# Editing a nanobody against a putative Fis-like DNA-binding protein

The target is a bacterial putative Fis-like DNA-binding protein: MAKSARNKTPVKKHSAPRTGAATVRVKNPPLRDYTEEALQKYFGDLNGHRPGDLYELVLGEIEEPLFKTVLDYTKGNQSVAAEILGINRATLRKKLRHYQLLG

The starting nanobody, numbered sequentially along its chain: EVQLVESGGGLVQAGGFLRLSCELRGSSYSPKNMAWFRQAPGKEREFVAGMFGVIIYAEFVKGRFTISRDNAKSTVYLQMSSLKPEDTAIYFCARLLFFGISRNSLDYYYWGRGTQVTVSS

Folding the sequences together gives this model.
């Protein structure tokens, strides 16, 4: 069966920022777009290898500094950190152990 | 401010072995998305081995080197054996800007200062 990808315009237009008297210049691509592009490239570069721990490989780049920074902000108070993060404390504790942030 | 500190280089006879270490300092981040590069005098920096959710070695390694990590010590290792004079170079560890698989030194954001490996005949 021939699989035909539906023709679609791949060009994505961003509206110029509406700032009245000033123009906001975005220096870096949005994190979501950069992440998607990096993932597409990653899968293209595997050359038949099967990756392990992709979740940690990608999410760890964000989760680890997120948890470290919030812990620093709360001076190690995990209950307050969990509240700030919007996750339950048991989940936070598991993540902190995984990233070796329990000290 | 992430700092990569290489160690373990030195002078060794051909056929010998060395273990290089790369410690991540200034943060407690796990060692991932990292690679070893090397640069001989007058040559361009070239990829040696990397950890990207898969382990990738340069062709010239041919099973002589092993990359590994110790998360508790925030350290990546390069175990080098069957060393040849051609392996003489400054060895650097580096970390990608984000994540990926790359043999291209231009994709790496953090670099150590390097450690000299000299293999005599």

Every structure and every verdict on binding here is a computed prediction, not a measurement.

## Step 1: Tyr29Leu/Phe98Ser/Gly100Asp

Tyr29Leu/Phe98Ser/Gly100Asp is a poorer predicted binder than the starting design, which remains the incumbent, the best design so far. The binder's Tyr29, in CDR1, lies against target Glu64 and Pro65. In CDR3, Phe98 covers target Tyr34, Thr35 and Glu61, while Gly100 grazes Tyr42. The variant has no reliable pose, so its contacts are unknown, but losing two aromatic rings plausibly costs buried surface.

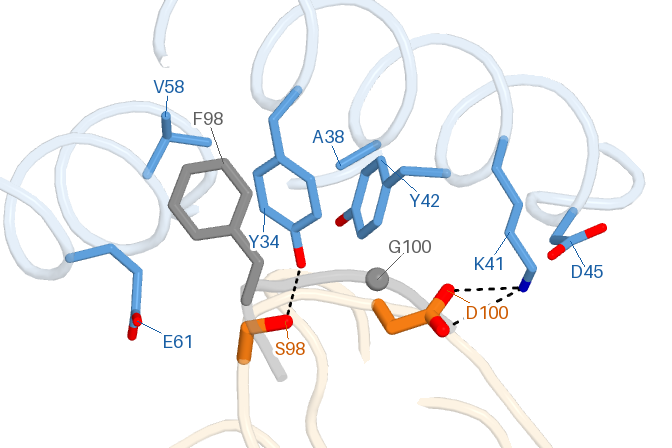
Phe98Ser/Gly100Asp near target Tyr34, Tyr42 and Glu61, with old side chains gray, new ones orange and target residues blue. Dashes in these pictures mark polar contacts in a single prediction; some don't hold up in repeat predictions, and the text doesn't count them.

## Step 2: Phe99Val/Gly100Val

Phe99Val/Gly100Val ranks far lower than the incumbent. The binder's Phe99, in CDR3, rests on a hydrophobic patch formed by helical target residues Ala38, Leu39, Tyr42 and Val58. Valine may be too short to fill it, and replacing glycine may strain the loop. No dependable pose emerges to test either idea.

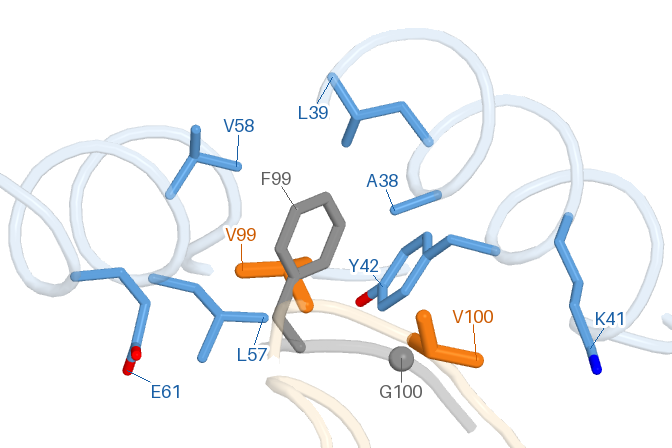
Phe99Val/Gly100Val beside target Ala38, Leu39, Tyr42 and Val58.

## Step 3: Gly100Pro/Ile101Ala

Gly100Pro/Ile101Ala is predicted to be strongly deleterious. The binder's Ile101, also in CDR3, nestles against target Tyr42, Asp45 and Leu46. Alanine offers much less nonpolar surface, and proline restricts a backbone that glycine leaves flexible. Either could explain the result; the model cannot place the variant with confidence.

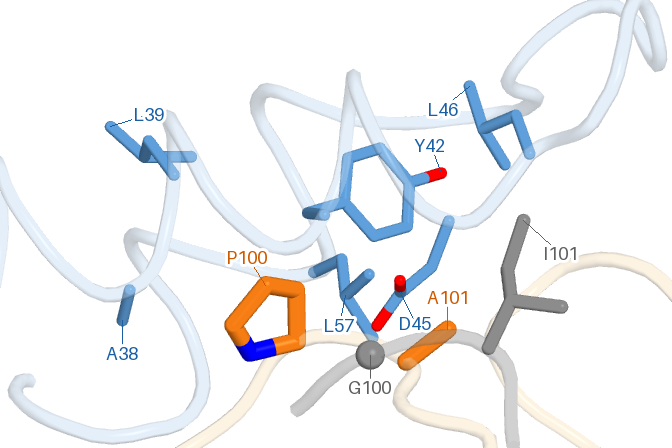
Gly100Pro/Ile101Ala near target Tyr42, Asp45 and Leu46.

## Step 4: Phe52Val/Arg95Gly

Phe52Val/Arg95Gly underperforms badly in silico. The binder's Phe52, in CDR2, hydrogen-bonds to target Tyr42 through its backbone, while Arg95, in CDR3, forms a salt bridge with target Glu61. The variant's pose is uncertain. Valine retains the backbone groups but glycine cannot pair with an acid, making the missing charge the likelier cause.

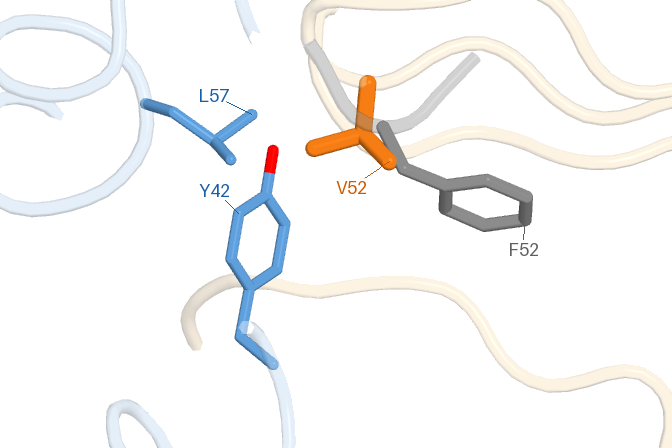
Phe52Val near target Tyr42 and Leu57, with the variant laid onto the incumbent's pose.

## Step 5: Phe99Tyr/Gly100Ile

Phe99Tyr/Gly100Ile is a much poorer predicted binder. Tyrosine keeps the ring that meets the target's hydrophobic patch but adds a hydroxyl, which is costly to bury without a partner. No convincing pose is found. Every variant lacking the binder's Gly100 so far ranks lower, so the isoleucine is equally suspect.

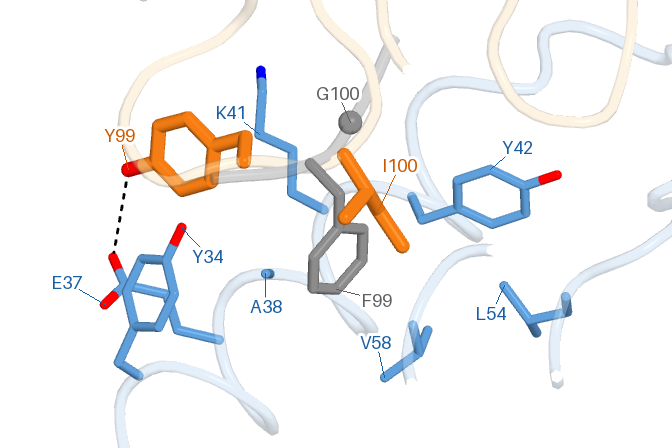
Phe99Tyr/Gly100Ile near target Ala38, Tyr42 and Val58.

## Step 6: Ser30Asn/Phe98Leu

Ser30Asn/Phe98Leu is expected to hurt, and its pose is unresolved. The binder's Ser30, in CDR1, makes a backbone hydrogen bond to target Glu64, which asparagine could in principle keep. Leucine at 98 stays hydrophobic but may cover target Tyr34 and Thr35 less well than a flat ring.

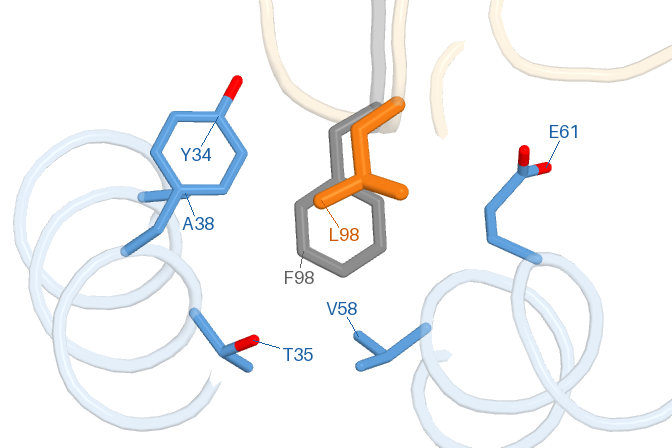
Phe98Leu beside target Tyr34, Thr35 and Glu61.

## Step 7: Val54Phe/Leu97Ile/Ile101Ala

Val54Phe/Leu97Ile/Ile101Ala ranks lower than the incumbent. The binder's Val54, in CDR2, fits against target Leu46, His49 and Pro51, where a helix gives way to a loop. Leu97, in CDR3, only brushes target Tyr34. Phenylalanine might crowd its site while alanine underfills that of Ile101, though no trustworthy pose shows this.

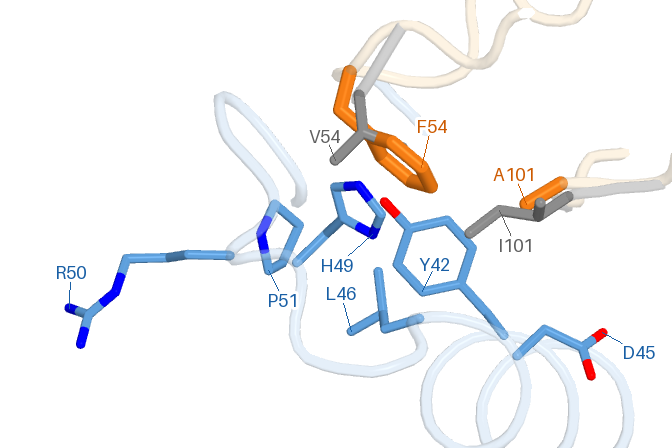
Val54Phe/Ile101Ala near target Tyr42, Leu46, His49 and Pro51, with the variant laid onto the incumbent's pose.

## Step 8: Tyr29Asp/Phe99Met

Tyr29Asp/Phe99Met is predicted to be deleterious. Aspartate puts a negative charge where the binder's Tyr29 meets target Glu64, inviting repulsion. Flexible methionine may also fit the patch around target Leu39 and Val58 less snugly than phenylalanine. Both are inferences, as the variant is not reliably placed.

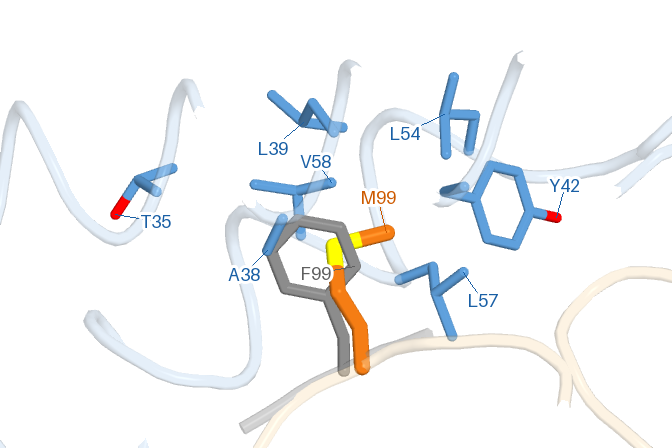
Phe99Met among target Ala38, Leu39, Tyr42 and Val58.

## Step 9: Gly53Gln/Phe98Leu

Gly53Gln/Phe98Leu underperforms in silico, without settling into a credible pose. The binder's Gly53, in CDR2, forms a backbone-to-backbone hydrogen bond with Gly52 in a target loop. So close an approach may leave little room for a side chain. The ring at binder position 98 is also gone, so the cause is ambiguous.

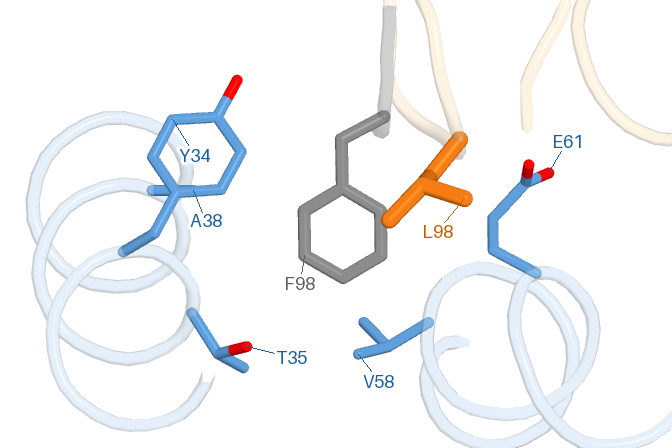
Phe98Leu near target Tyr34, Thr35 and Glu61, with the variant laid onto the incumbent's pose.

## Step 10: Tyr29Asp/Arg95Asp/Phe98Leu

Tyr29Asp/Arg95Asp/Phe98Leu is expected to hurt severely. It reverses the charge that pairs with target Glu61, puts another acid where the binder meets target Glu64, and removes the Phe98 ring. The pose is undetermined, but repulsion from this acidic helix face is a reasonable explanation.

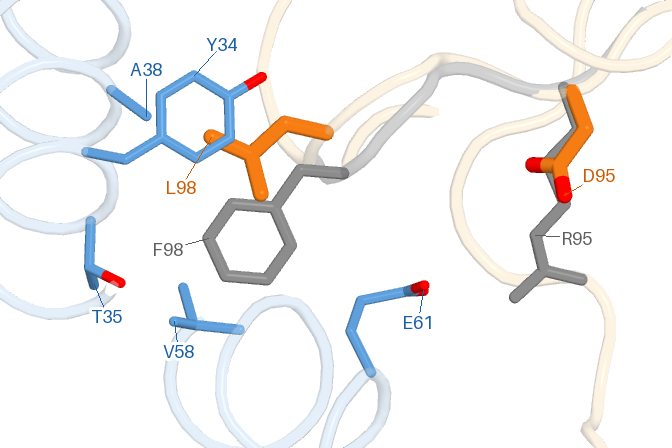
Arg95Asp/Phe98Leu near target Tyr34 and Glu61, with the variant laid onto the incumbent's pose.

## Step 11: Lys32Ala/Ile101Glu

Lys32Ala/Ile101Glu is a poorer predicted binder. The binder's Lys32, in CDR1, lies along target Leu57, Gly60 and Glu61 and forms salt bridges with Glu61 and Glu64, which alanine cannot do. Glutamate at 101 would bring a negative charge toward target Asp45. Either could matter, and no firm pose distinguishes them.

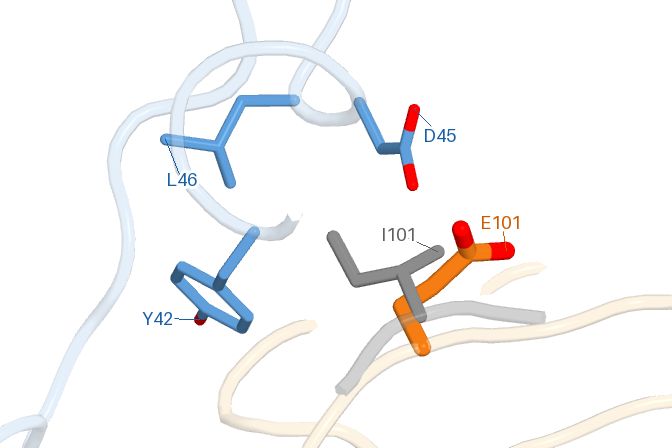
Ile101Glu near target Tyr42, Asp45 and Leu46, with the variant laid onto the incumbent's pose.

## Step 12: Phe52Ala/Ile101Leu

Phe52Ala/Ile101Leu is predicted to be neutral, so the starting design stays the incumbent. The binder's Ala52 keeps the backbone hydrogen bond to target Tyr42, suggesting that the ring is dispensable. Its Leu101 touches Tyr42 but no longer Asp45 or Leu46.

The pose shifts, and gains seem to offset losses. The binder's Lys32 gains a salt bridge with target Glu56, Ile56 reaches Leu46, and Leu97 settles against Tyr34. Meanwhile Ser30 loses its bond to target Glu64, and Lys32 stops packing against Gly60 and Glu61.

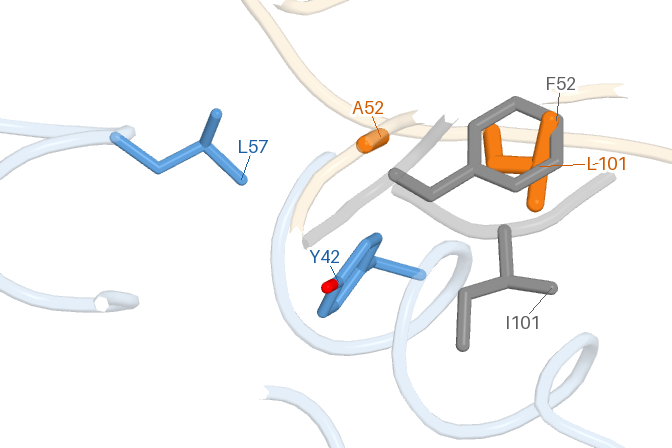
Phe52Ala/Ile101Leu near target Tyr42 and Leu57, with the old binder laid onto the new pose.

## Step 13: Ser30Arg/Lys32Arg

Ser30Arg/Lys32Arg is a better predicted binder and becomes the incumbent. The binder's Arg30 trades serine's backbone bond to target Glu64 for a salt bridge with Glu56 and packing against Glu56, His98 and Tyr99. Arg32 keeps lysine's salt bridges with target Glu61 and Glu64, adding contact with Glu56 and a hydrogen bond to the Gly60 backbone. The binder's Asn33 also gains a hydrogen bond to the backbone of target Leu57.

Arginine's reach and broad, hydrogen-donating guanidinium group appear to suit this acidic surface, although neither edit is tested alone.

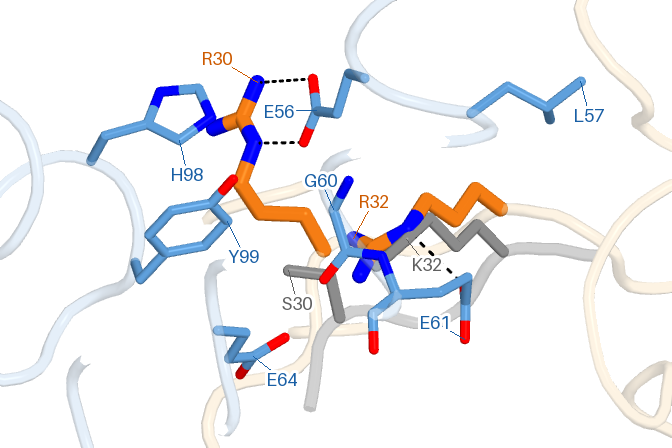
Ser30Arg/Lys32Arg with target Glu56, Glu61, Glu64, His98 and Tyr99.

## Step 14: Tyr29His/Phe52Trp

Tyr29His/Phe52Trp outperforms the incumbent in silico and is carried forward. By now the binder's Tyr29 only skims target Glu64, whereas His29 bonds to it through the backbone and rests against target Gln100. Nearby, the binder's Ser27 gains contact with target Lys68, and Ser28 hydrogen-bonds to Glu64. Trp52 simply keeps the backbone bond to target Tyr42. The new contacts point to a better-seated CDR1, but a contribution from tryptophan cannot be excluded.

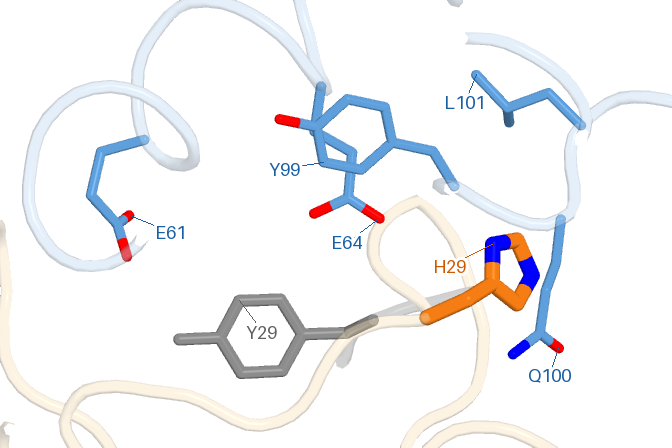
Tyr29His beside target Glu64 and Gln100.

## Step 15: Ile55Asp/Ile56Met/Arg95Lys

Ile55Asp/Ile56Met/Arg95Lys is predicted to be beneficial and becomes the incumbent. In the binder's CDR2, Ile55 has only glancing contact with target His49, and Asp55 has no stable partner. Met56 keeps isoleucine's contact with His49 and extends to target Leu46. Lys95 preserves the salt bridge with target Glu61.

The binder's Val54 and Phe98 also gain packing against target Leu46 and Ile62, respectively. Fuller hydrophobic contact may explain the gain, which cannot be assigned to one edit.

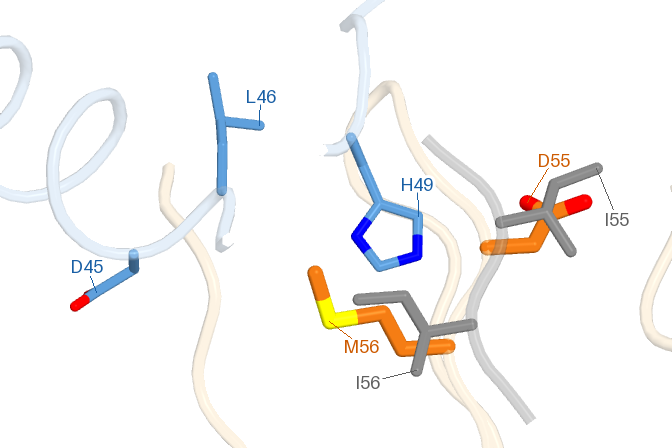
Ile55Asp/Ile56Met near target Leu46 and His49.

## Step 16: Ser27Ile/Gly53His

Ser27Ile/Gly53His ranks far lower than the incumbent and yields no reliable pose. Isoleucine replaces a small polar CDR1 residue beside target Lys68. Histidine, like glutamine earlier, adds bulk where the binder's Gly53 bonds to the backbone of target Gly52, and may disturb that close approach.

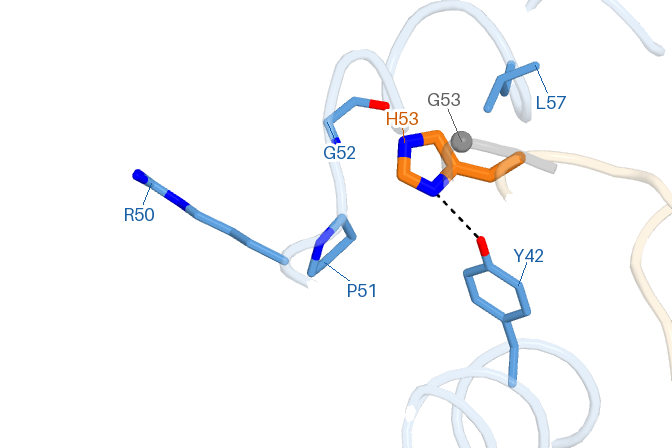
Gly53His near target Tyr42, Pro51 and Gly52.

## Step 17: Arg30Pro/Met56Val/Ile101Leu

Arg30Pro/Met56Val/Ile101Leu is a much poorer predicted binder. Pro30 makes no lasting contact, forfeiting arginine's salt bridge with target Glu56, hydrogen bonds to His98 and packing against Tyr99. The binder's Val56 still meets target Leu46 and His49, while its Leu101 retains only Tyr42.

The pose shifts: the binder's Trp52 gains target Leu39, Tyr42 and Leu54, but residues 27 to 29 lose their links to target Lys68 and Glu64. Since Ile101Leu appears in a neutral variant earlier, disruption of CDR1 is the likelier cause.

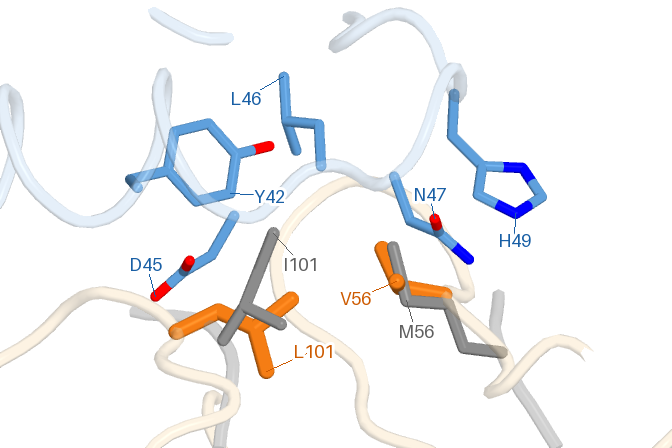
Met56Val/Ile101Leu near target Tyr42, Leu46 and His49.

## Step 18: Arg30Val/Trp52Ile/Ile101Tyr

Arg30Val/Trp52Ile/Ile101Tyr is predicted to be strongly deleterious. The binder's Val30 touches target Tyr99 and makes a backbone bond to Glu64, but loses Glu56 and His98. Ile52 and Tyr101 keep their predecessors' contacts.

Elsewhere, the binder's Phe99 gains target Tyr42, but Val54 and Met56 leave Leu46, and framework Arg69 loses a salt bridge with target Asp53. Lost charge pairing and looser CDR2 packing probably both contribute.

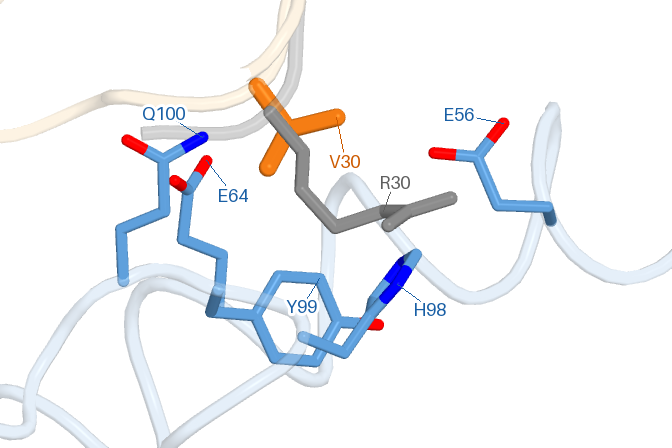
Arg30Val near target Glu56, Glu64, His98 and Tyr99.

## Step 19: Gly53Val/Ile101Val

Gly53Val/Ile101Val underperforms heavily in silico. The binder's Val53 exchanges the backbone-to-backbone bond with target Gly52 for a backbone bond to Tyr42, and nestles among Tyr42, Pro51, Gly52, Leu54 and Leu57. Val101 keeps only target Tyr42.

As in step 17, the pose shifts, the binder's Trp52 gains packing, and residues 27 to 29 lose their links to target Lys68 and Glu64. New local contacts apparently do not compensate for unseating CDR1.

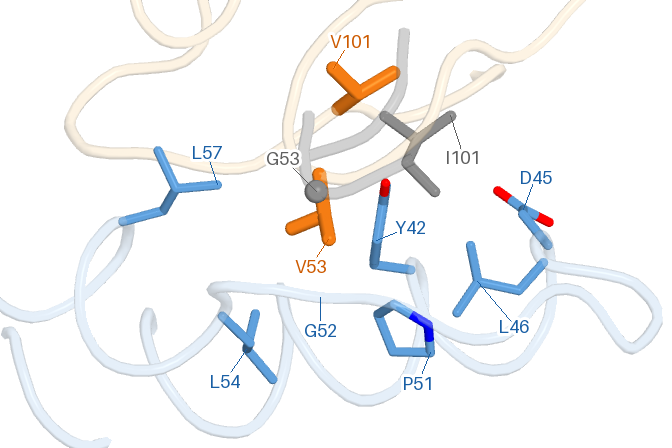
Gly53Val/Ile101Val among target Tyr42, Leu46, Pro51 and Gly52.

## The final design

The best design is the incumbent from step 15, carrying Tyr29His/Ser30Arg/Lys32Arg/Phe52Trp/Ile55Asp/Ile56Met/Arg95Lys. It is a far better predicted binder than the start, and its interface is modelled with confidence.

Final sequence: EVQLVESGGGLVQAGGFLRLSCELRGSSHRPRNMAWFRQAPGKEREFVAGMWGVDMYAEFVKGRFTISRDNAKSTVYLQMSSLKPEDTAIYFCAKLLFFGISRNSLDYYYWGRGTQVTVSS

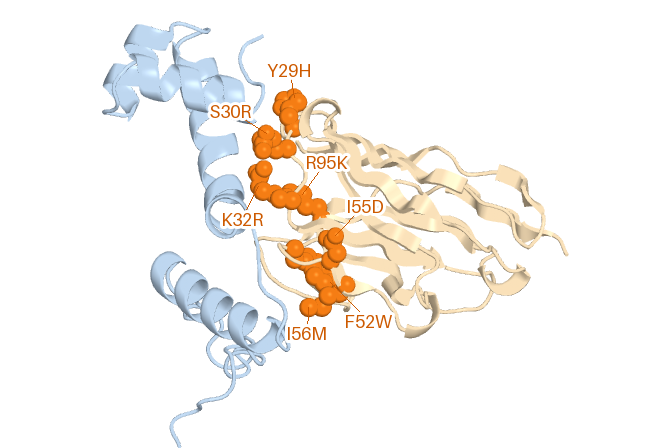
The final complex, with the target pale blue, the binder pale orange and side chains that differ from the start as orange spheres.

## What this target wants from a binder

The predictions favor positive charge facing the target's acidic Glu56, Glu61 and Glu64: arginine at binder positions 30 and 32, and lysine or arginine at 95. Small or polar residues at 27 to 29, together with Asn33, extend the contact along this helix.

They also favor hydrophobic cover beside the charges. The binder's Phe98 meets target Leu31, Tyr34 and Ile62, and Phe99 meets Ala38, Leu39, Leu57 and Val58. Val54, Met56 and Ile101 gather around target Leu46. Binder position 52 bonds to target Tyr42 through its backbone and appears less demanding about its side chain.

Because edits come in groups, the cautions are inferences. The predictions argue against acids facing the target's glutamates, removing the binder's Arg30, and replacing either CDR3 phenylalanine. They also disfavor replacing the binder's Gly53 or Gly100, and gaining local packing at the cost of CDR1's contacts.